Interviewer: The binder covers a patch of loops and a few strand residues on a dTDP-4-dehydrorhamnose 3,5-epimerase from Pseudomonadota.

The target sequence is: MIEGVIKTDLTIVPMNTGSILHAYLKTQNAHIDIQEIYFSTIQHESIRAWKCHTQMTINLSVVSGSIKIAMIDGRKNSTSYLSIDEIILSQSPYFRLTIPPGIWYGFLGLTSPDSIICNIADLAHDPKEIMRKDYNDFDYTF

The starting antibody Fv is: VH: QVQLQQPGAELVKPGASVKVSCKASGYTFTNYSTYWVKQRPGQGLEWIGRINSKNGKTNYNQKFKGKATLTVDKSSSTAYMQLSSLTSEDSAVYYCAIDNPYPFGTMIYWGQGTSVTVSS VL: DIVMTQSQKFMSTSVGDRVSVTCKASQNVLAFFAWYQQKPGQSPKALIYSATRRLSGVPDRFTGSGSGTDFTLTISNVQSEDLAEYFCQQFYDATSTFGAGTKLELK

This is the structural model for those sequences.
Amino acid sequence: MIEGVIKTDLTIVPMNTGSILHAYLKTQNAHIDIQEIYFSTIQHESIRAWKCHTQMTINLSVVSGSIKIAMIDGRKNSTSYLSIDEIILSQSPYFRLTIPPGIWYGFLGLTSPDSIICNIADLAHDPKEIMRKDYNDFDYTF
Amino acid sequence: QVQLQQPGAELVKPGASVKVSCKASGYTFTNYSTYWVKQRPGQGLEWIGRINSKNGKTNYNQKFKGKATLTVDKSSSTAYMQLSSLTSEDSAVYYCAIDNPYPFGTMIYWGQGTSVTVSS
Amino acid sequence: DIVMTQSQKFMSTSVGDRVSVTCKASQNVLAFFAWYQQKPGQSPKALIYSATRRLSGVPDRFTGSGSGTDFTLTISNVQSEDLAEYFCQQFYDATSTFGAGTKLELK
């Protein structure tokens, strides 16, 4: 239960020909000053870890497939400093996960074909604000 | 819209205690921390501490341990700061503030402040 | 505690000038740093968060720069409403701290 991480329930509207996956409604939550929206993919059993933003807040949802996200609280000013949380993102349940700066995160792909992750970012990509560690730099296993 | 309502003034006697309220509206109270800041007349800002509205856990500036006690009432969306054993050094304006949900630790929305006056 | 030093207590300027307010942290605080403006009789107002990021409604003439230990708030084309006191803050450590403030005055 990492402090400041927020889950926002999202809507899937089923239709005869498919579904509508709602990603963002301005009136639903606190305003996101959207600077970039992108989709990324991750293969079944692949690990992508660890990244920590010092400025960006990321807002993640999984629009296809399923992932396990692991978070390690790197914020010394947090009551959950060094705590580890795991959350499964998929269409069931379908939600957006908001991760503030200072939290280390990584992904494990859980399904095939590739899972598709949507990020609604409040900052355009800037490598100067990103910290990285190797998967084995934390005492954690997916 | 986010609002933090504080009483305007509190007049108290030396040695007494005072409990300053900070009533929140326009946001999900349990998603954010409430911060408390002291400012004596003509002086800078001093960080007192913060309280997590969800679990009641606190961080205090060491200078204010034993002086300030932070609490929350989730049912009324209200944060409180109690100041104990008041002296003239405690006469100041006290602000409550909340962080932006994204840049944890930055005080984005502020109350108008409560002027605490300690006089005999 | 992390000490935040604003070496200039007062700065004199004229409308239309470009001024820079500096703040030095005693330890690396990464980008966990903010700038606040305070006018007499008012609550502080956040201007810059995460060292360089302007809050909504803050004019483009306010620019935050720096990371780690050295931070600068630059005000281009100073306006009369910018005459205020400016405070830096680190929120890297469990105990957050402010600088002592820099008051921007007319010449």
């Amino acid at each position: 239960m990492i402090e400041g991480v927020i889950k926002t329930d999202l809507t899937i509207v089923p239709m005869n020909t498919g579904s509508i996956l709602h990603a963002y409604l301005k009136t639903q939550n606190a305003h996101i000053d959207i600077q970039e929206i992108y989709f990324s993919t991750i293969q079944h059993e692949s690990i992508r870890a660890w990244k920590c933003h010092t400025q960006m807040t990321i807002n993640l949802s999984v629009v296809s497939g399923s992932i396990k996200i692991a978070m390690i609280d790197g914020r010394k000013n947090s009551t959950s400093y060094l705590s580890i949380d795991e959350i499964i993102l998929s269409q069931s349940p379908y939600f957006r996960l908001t991760i503030p700066p200072g939290i280390w995160y990584g992904f494990l792909g859980l399904t095939s074909p590739d899972s598709i992750i949507c990020n609604i970012a409040d900052l355009a990509h800037d490598p100067k604000e990103i910290m990285r560690k190797d998967y084995n730099d934390f005492d954690y296993t997916f | 819209q986010v609002q933090l309502q504080q009483p305007g003034a509190e007049l108290v006697k030396p040695g007494a205690s005072v409990k300053v309220s900070c009533k929140a509206s326009g946001y999900t109270f349990t998603n954010y921390s409430t911060y408390w800041v002291k400012q004596r007349p003509g002086q800078g800002l001093e960080w007192i501490g913060r309280i997590n509205s969800k679990n009641g856990k606190t961080n205090y500036n060491q200078k204010f341990k034993g002086k300030a006690t932070l609490t929350v009432d989730k049912s009324s969306s209200t944060a409180y700061m109690q100041l104990s054993s008041l002296t003239s050094e405690d006469s100041a304006v006290y602000y409550c503030a909340i962080d932006n949900p994204y840049p944890f630790g930055t005080m984005i929305y502020w109350g108008q402040g409560t002027s605490v006056t300690v006089s005999s | 505690d992390i000490v935040m030093t604003q070496s200039q207590k007062f700065m004199s300027t004229s409308v239309g000038d470009r001024v820079s307010v500096t703040c030095k942290a005693s330890q690396n605080v990464l980008a966990f740093f903010a700038w606040y403006q305070q006018k007499p009789g008012q609550s502080p107002k956040a201007l810059i968060y995460s060292a360089t990021r302007r809050l909504s409604g803050v004019p483009d003439r306010f620019t935050g720069s720096g990371s780690g230990t050295d931070f600068t708030l630059t005000i281009s084309n100073v306006q009369s409403e910018d005459l205020a006191e400016y405070f830096c803050q680190q929120f890297y450590d469990a105990t957050s701290t402010f600088g002592a403030g820099t008051k921007l005055e007319l010449k």

How should we read its contacts?

Designer: All structures and effects on binding here are computed, not measured, however plausible they look. H: and L: mark the antibody's heavy and light chains, each numbered sequentially, and residues without a prefix are the target's. Each trial modifies the parent, the best design so far.

Interviewer: What does H:P101I do? That CDR-H3 proline only grazes I6 and P100.

Designer: Predicted binding is about the same, so the parent stays. The isoleucine packs against I6, but L:F32 loses contact with T54, and the two effects may cancel.

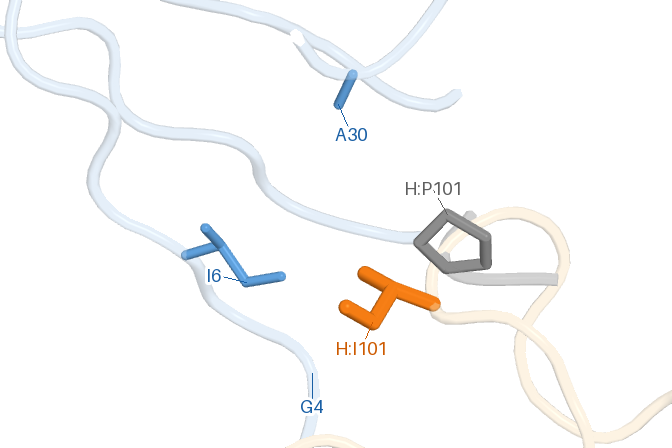
H:P101I near G4, I6 and A30, with the old side chain gray, the new one orange and target residues blue. Here and below, any dashes link polar atoms that lie close in one sampled model; the discussion ignores those that don't recur across predictions.

Interviewer: L:T52 in CDR-L2 hydrogen-bonds to Q55. What about L:T52Y?

Designer: It is predicted to impair binding. Tyrosine rests against Q55 without the hydrogen bond, and both L:A31 and L:F32 lose T54. A small hydroxyl side chain seems to fit this loop better than a bulky ring.

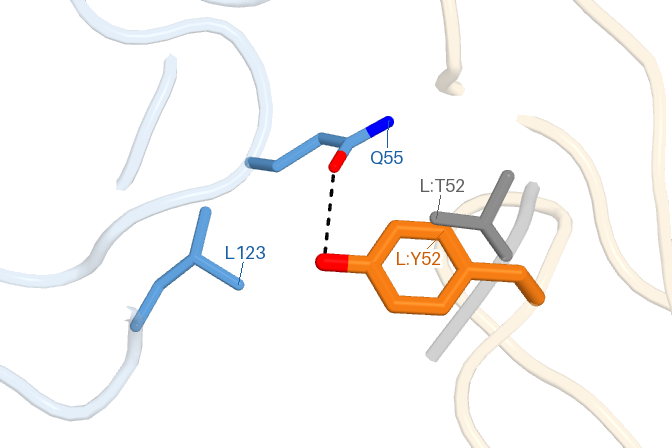
L:T52Y with Q55 and L123.

Interviewer: And H:D99E, where the CDR-H3 aspartate has no stable contact with the target?

Designer: This is a better predicted binder and becomes the parent. Glutamate makes no stable contact either, so the effect is probably indirect. H:N59, L:D93 and L:A94 gain hydrogen bonds to N77, while L:F91 loses its bond there, H:N52 its bond to E3, and H:Y102 its contact with T57.

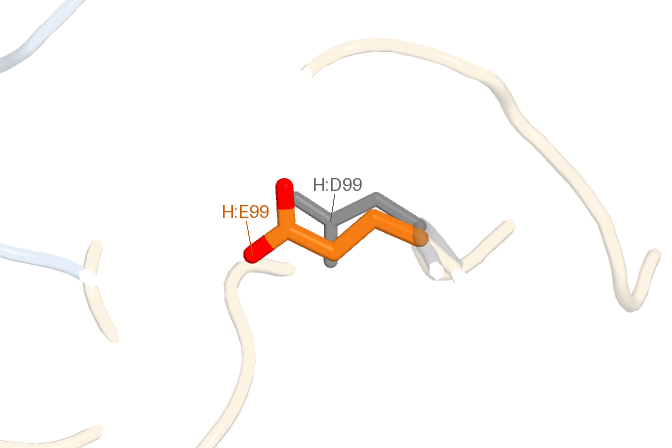
H:D99E, with no target residue near enough to draw.

Interviewer: H:N59 in CDR-H2 now bonds to the backbone of N77. How does H:N59L fare?

Designer: The substitution is predicted to improve binding and is carried forward. Leucine packs against N77 instead. Burying a nonpolar side chain may be worth more than a hydrogen bond that competes with water.

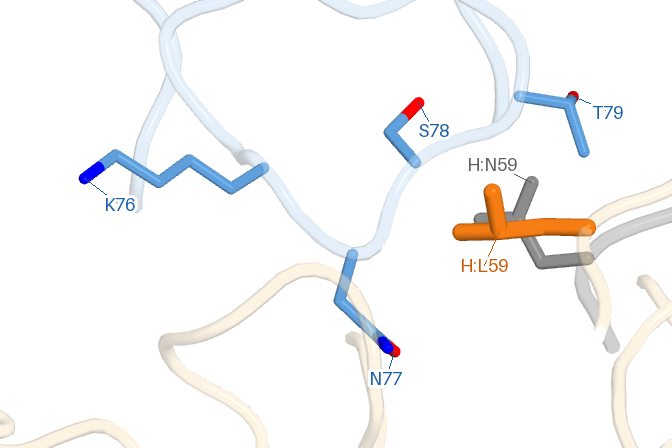
H:N59L beside K76, N77, S78 and T79.

Interviewer: Take H:Y32E/L:F32M/L:S50V. H:Y32 lies against I6, L:F32 against T54, P101 and G102, and L:S50 touches Q55 and bonds to it through its backbone.

Designer: Together they give a poorer predicted binder. Valine keeps both interactions with Q55, but glutamate has no lasting contact and methionine only brushes R75 and G102. Losing two aromatic surfaces is a plausible cause, though their shares cannot be separated.

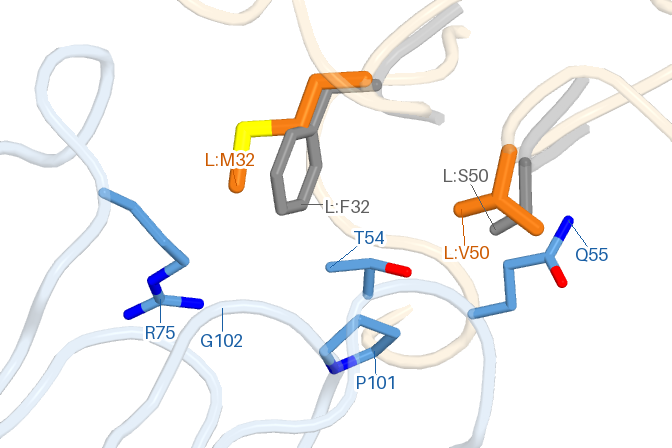
L:S50V and L:F32M with T54, Q55, R75, P101 and G102.

Interviewer: What of H:L59T/H:Y102N/L:S50Y? The leucine covers N77 and the serine meets Q55, while H:Y102 packs against H31 and I32 and bonds to their backbone.

Designer: Predicted binding falls sharply. Threonine leaves N77 and just reaches T79, and asparagine bonds to T57 instead of H31 and I32. The new tyrosine keeps the backbone bond to Q55 and adds contact with P101. Lost heavy-chain packing may outweigh that gain, but no substitution can be singled out.

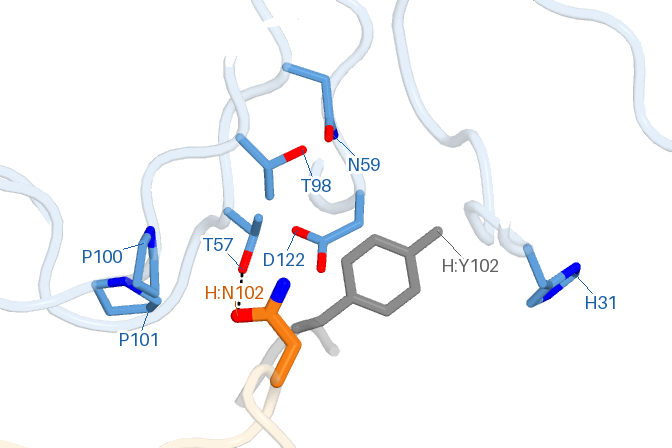
H:Y102N among H31, T57, N59, T98, P100, P101 and D122.

Interviewer: What happens with L:F32Q alone, replacing the CDR-L1 ring over T54, P101 and G102?

Designer: It is a much poorer predicted binder. Glutamine bonds to the T54 backbone but gives up the packing, and neighboring L:A31 loses T54 and Q55. Proline and glycine offer a surface that suits a flat ring, which a flexible amide apparently cannot replace.

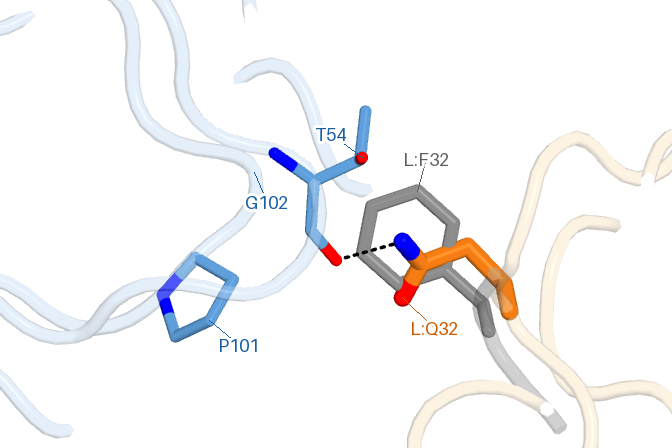
L:F32Q with T54, P101 and G102.

Interviewer: L:F91 in CDR-L3 makes only a glancing contact with N77. What does L:F91N bring?

Designer: The substitution is predicted to impair binding. The asparagine's backbone bonds to N77, but H:R50 and L:D93 each lose a bond to that residue. The ring may support the surrounding loops more than it touches the target.

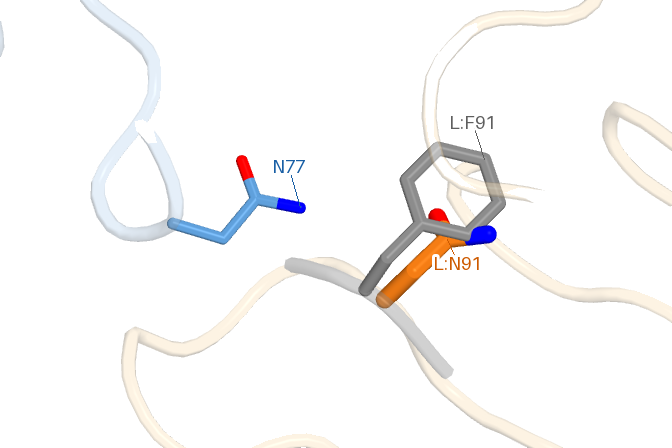
L:F91N beside N77.

Interviewer: Nearby, L:A94 bonds to N77 through its backbone. How about L:A94S?

Designer: Predicted binding is essentially unchanged, and the parent stays. Serine keeps the same bond, as one might expect when a small side chain changes and the backbone makes the contact.

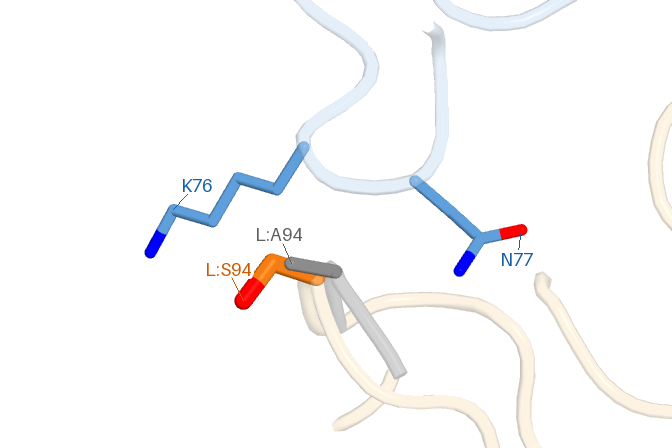
L:A94S with K76 and N77.

Interviewer: Consider H:R50E/L:F32P/L:D93E. H:R50 forms a salt bridge with E3 and hydrogen bonds with N77, L:F32 covers T54, P101 and G102, and the L:D93 backbone bonds to N77.

Designer: The result is a far poorer predicted binder, with no reliable docking arrangement from which to read contacts. Glutamate in place of H:R50 would probably repel E3, and proline removes a ring that already appears important. Either could contribute, as could L:D93E.

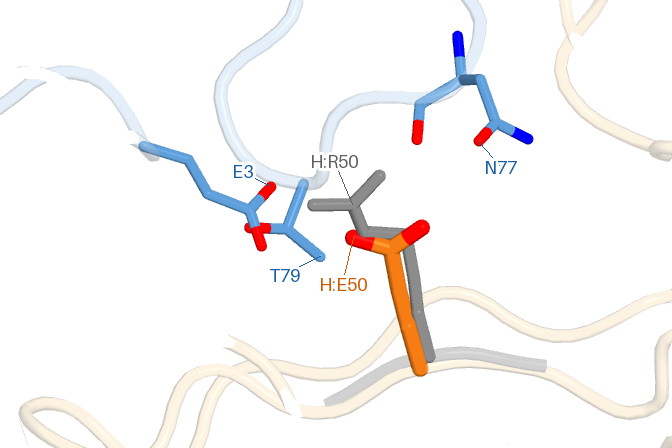
H:R50E overlaid on the parent's pose, with E3, N77 and T79.

Interviewer: Framework residue L:Y49 sits at the fringe of D122. What comes of L:Y49K?

Designer: It makes no real difference to predicted binding and is not kept. Lysine also just skims D122, forming no salt bridge. An opposite charge nearby is apparently not enough.

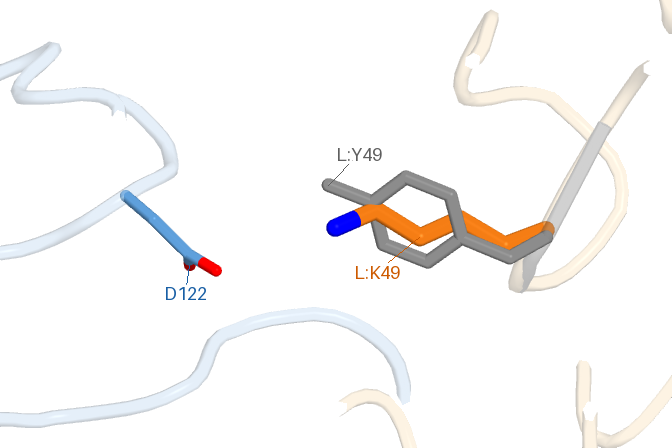
L:Y49K near D122.

Interviewer: And H:N31D/H:T58R/L:R53T? H:N31 touches I6 and H:T58 grazes T79. L:R53 forms a salt bridge with D122, bonds to the backbones of Q55 and D122, and packs against D122 and L123.

Designer: This combination is predicted to impair binding. Neither aspartate nor threonine holds a contact, and the new arginine still only grazes T79. Losing the L:R53 network is the likeliest cause, though it is not tested alone.

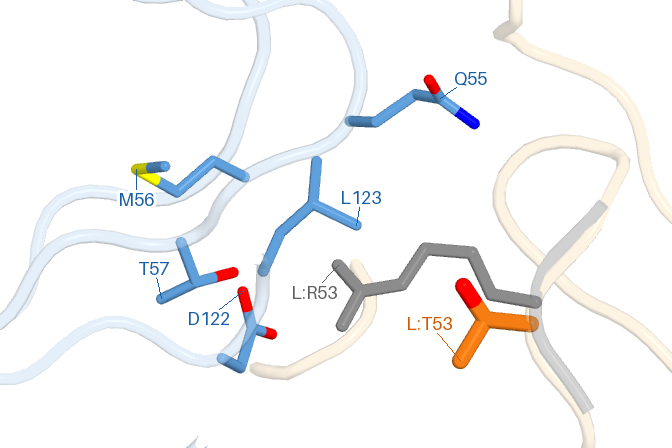
L:R53T with Q55, M56, T57, D122 and L123.

Interviewer: How does H:S33Y/L:R53S/L:D93W turn out? H:S33 hydrogen-bonds to E3, L:R53 holds Q55, D122 and L123, and the L:D93 backbone bonds to N77.

Designer: It is a much poorer predicted binder, and its placement on the target is uncertain. Serine is probably too short to replace the arginine, and two large rings could crowd E3 and N77. Without a dependable structure, these remain guesses.

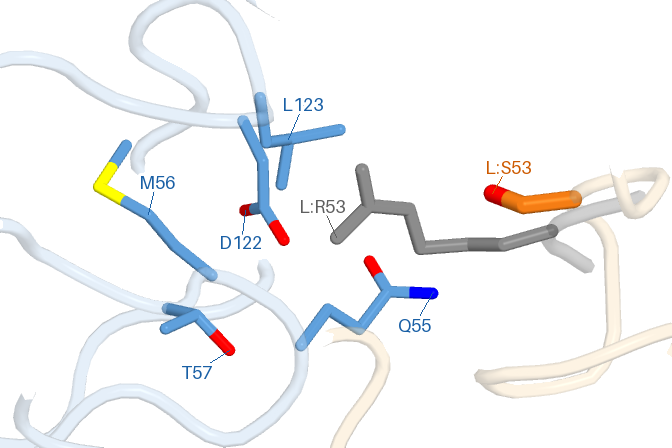
L:R53S overlaid on the parent's pose, with Q55, M56, T57, D122 and L123.

Interviewer: What about H:Y35Q/H:F104Y/L:F91Y? H:Y35 and L:F91 each brush N77, and H:F104 in CDR-H3 packs against R75, N77 and S78.

Designer: The set is predicted to improve binding and becomes the parent. H:Y104 hydrogen-bonds to R75 and packs against R75 and P100. H:Q35 has no stable contact, while L:Y91 keeps a ring and the light touch on N77. H:R50 and H:K57 also gain interactions with T79. The added hydroxyl on H:Y104 is an appealing explanation, but the gain belongs to the three substitutions together.

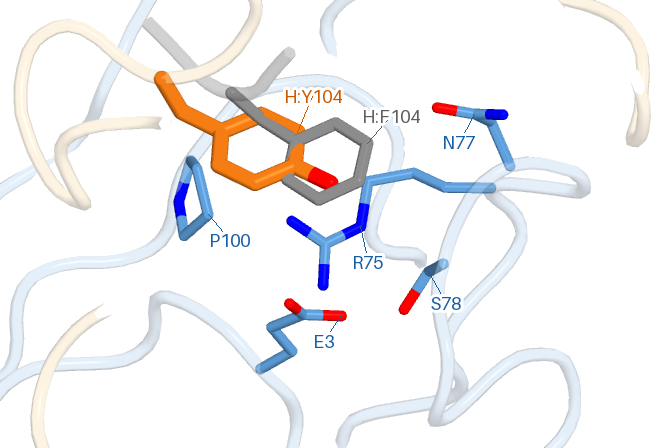
H:F104Y with E3, R75, N77, S78 and P100.

Interviewer: Which design is best overall?

Designer: The one carrying H:Y35Q/H:N59L/H:D99E/H:F104Y/L:F91Y. It is a far better predicted binder than the start, with a confidently modelled interface, although H:E99 lies close to the like charge of E3.

Its sequence is: VH: QVQLQQPGAELVKPGASVKVSCKASGYTFTNYSTQWVKQRPGQGLEWIGRINSKNGKTLYNQKFKGKATLTVDKSSSTAYMQLSSLTSEDSAVYYCAIENPYPYGTMIYWGQGTSVTVSS VL: DIVMTQSQKFMSTSVGDRVSVTCKASQNVLAFFAWYQQKPGQSPKALIYSATRRLSGVPDRFTGSGSGTDFTLTISNVQSEDLAEYFCQQYYDATSTFGAGTKLELK

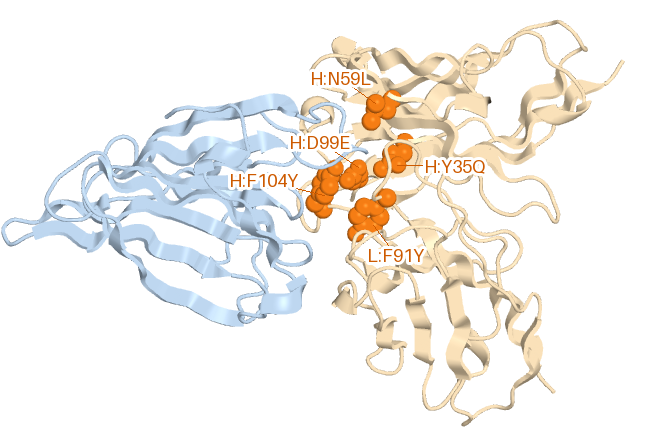
The final complex, with the target pale blue, the binder pale orange and side chains that differ from the start as orange spheres.

Interviewer: So what does this target want from a binder?

Designer: The predictions favor arginines facing two acidic residues, H:R50 at E3 and L:R53 at D122, though both are replaced only in combinations. Small hydroxyl side chains serve E3 and Q55, at H:S33 and L:T52. The clearest need is the L:F32 ring over T54, P101 and G102.

Around N77, they favor leucine packing from H:L59, a backbone bond from a small residue at L:A94, and a ring at L:Y91. In CDR-H3, H:E99 seems to help indirectly, while H:Y102 reaches T57 and D122 and H:Y104 meets R75 and P100.

Avoid trading the light-chain rings for polar amides, putting a bulky side chain at L:T52, or shortening or reversing the charge of those arginines. In these predictions, a new hydrogen bond does not reliably repay the packing it displaces.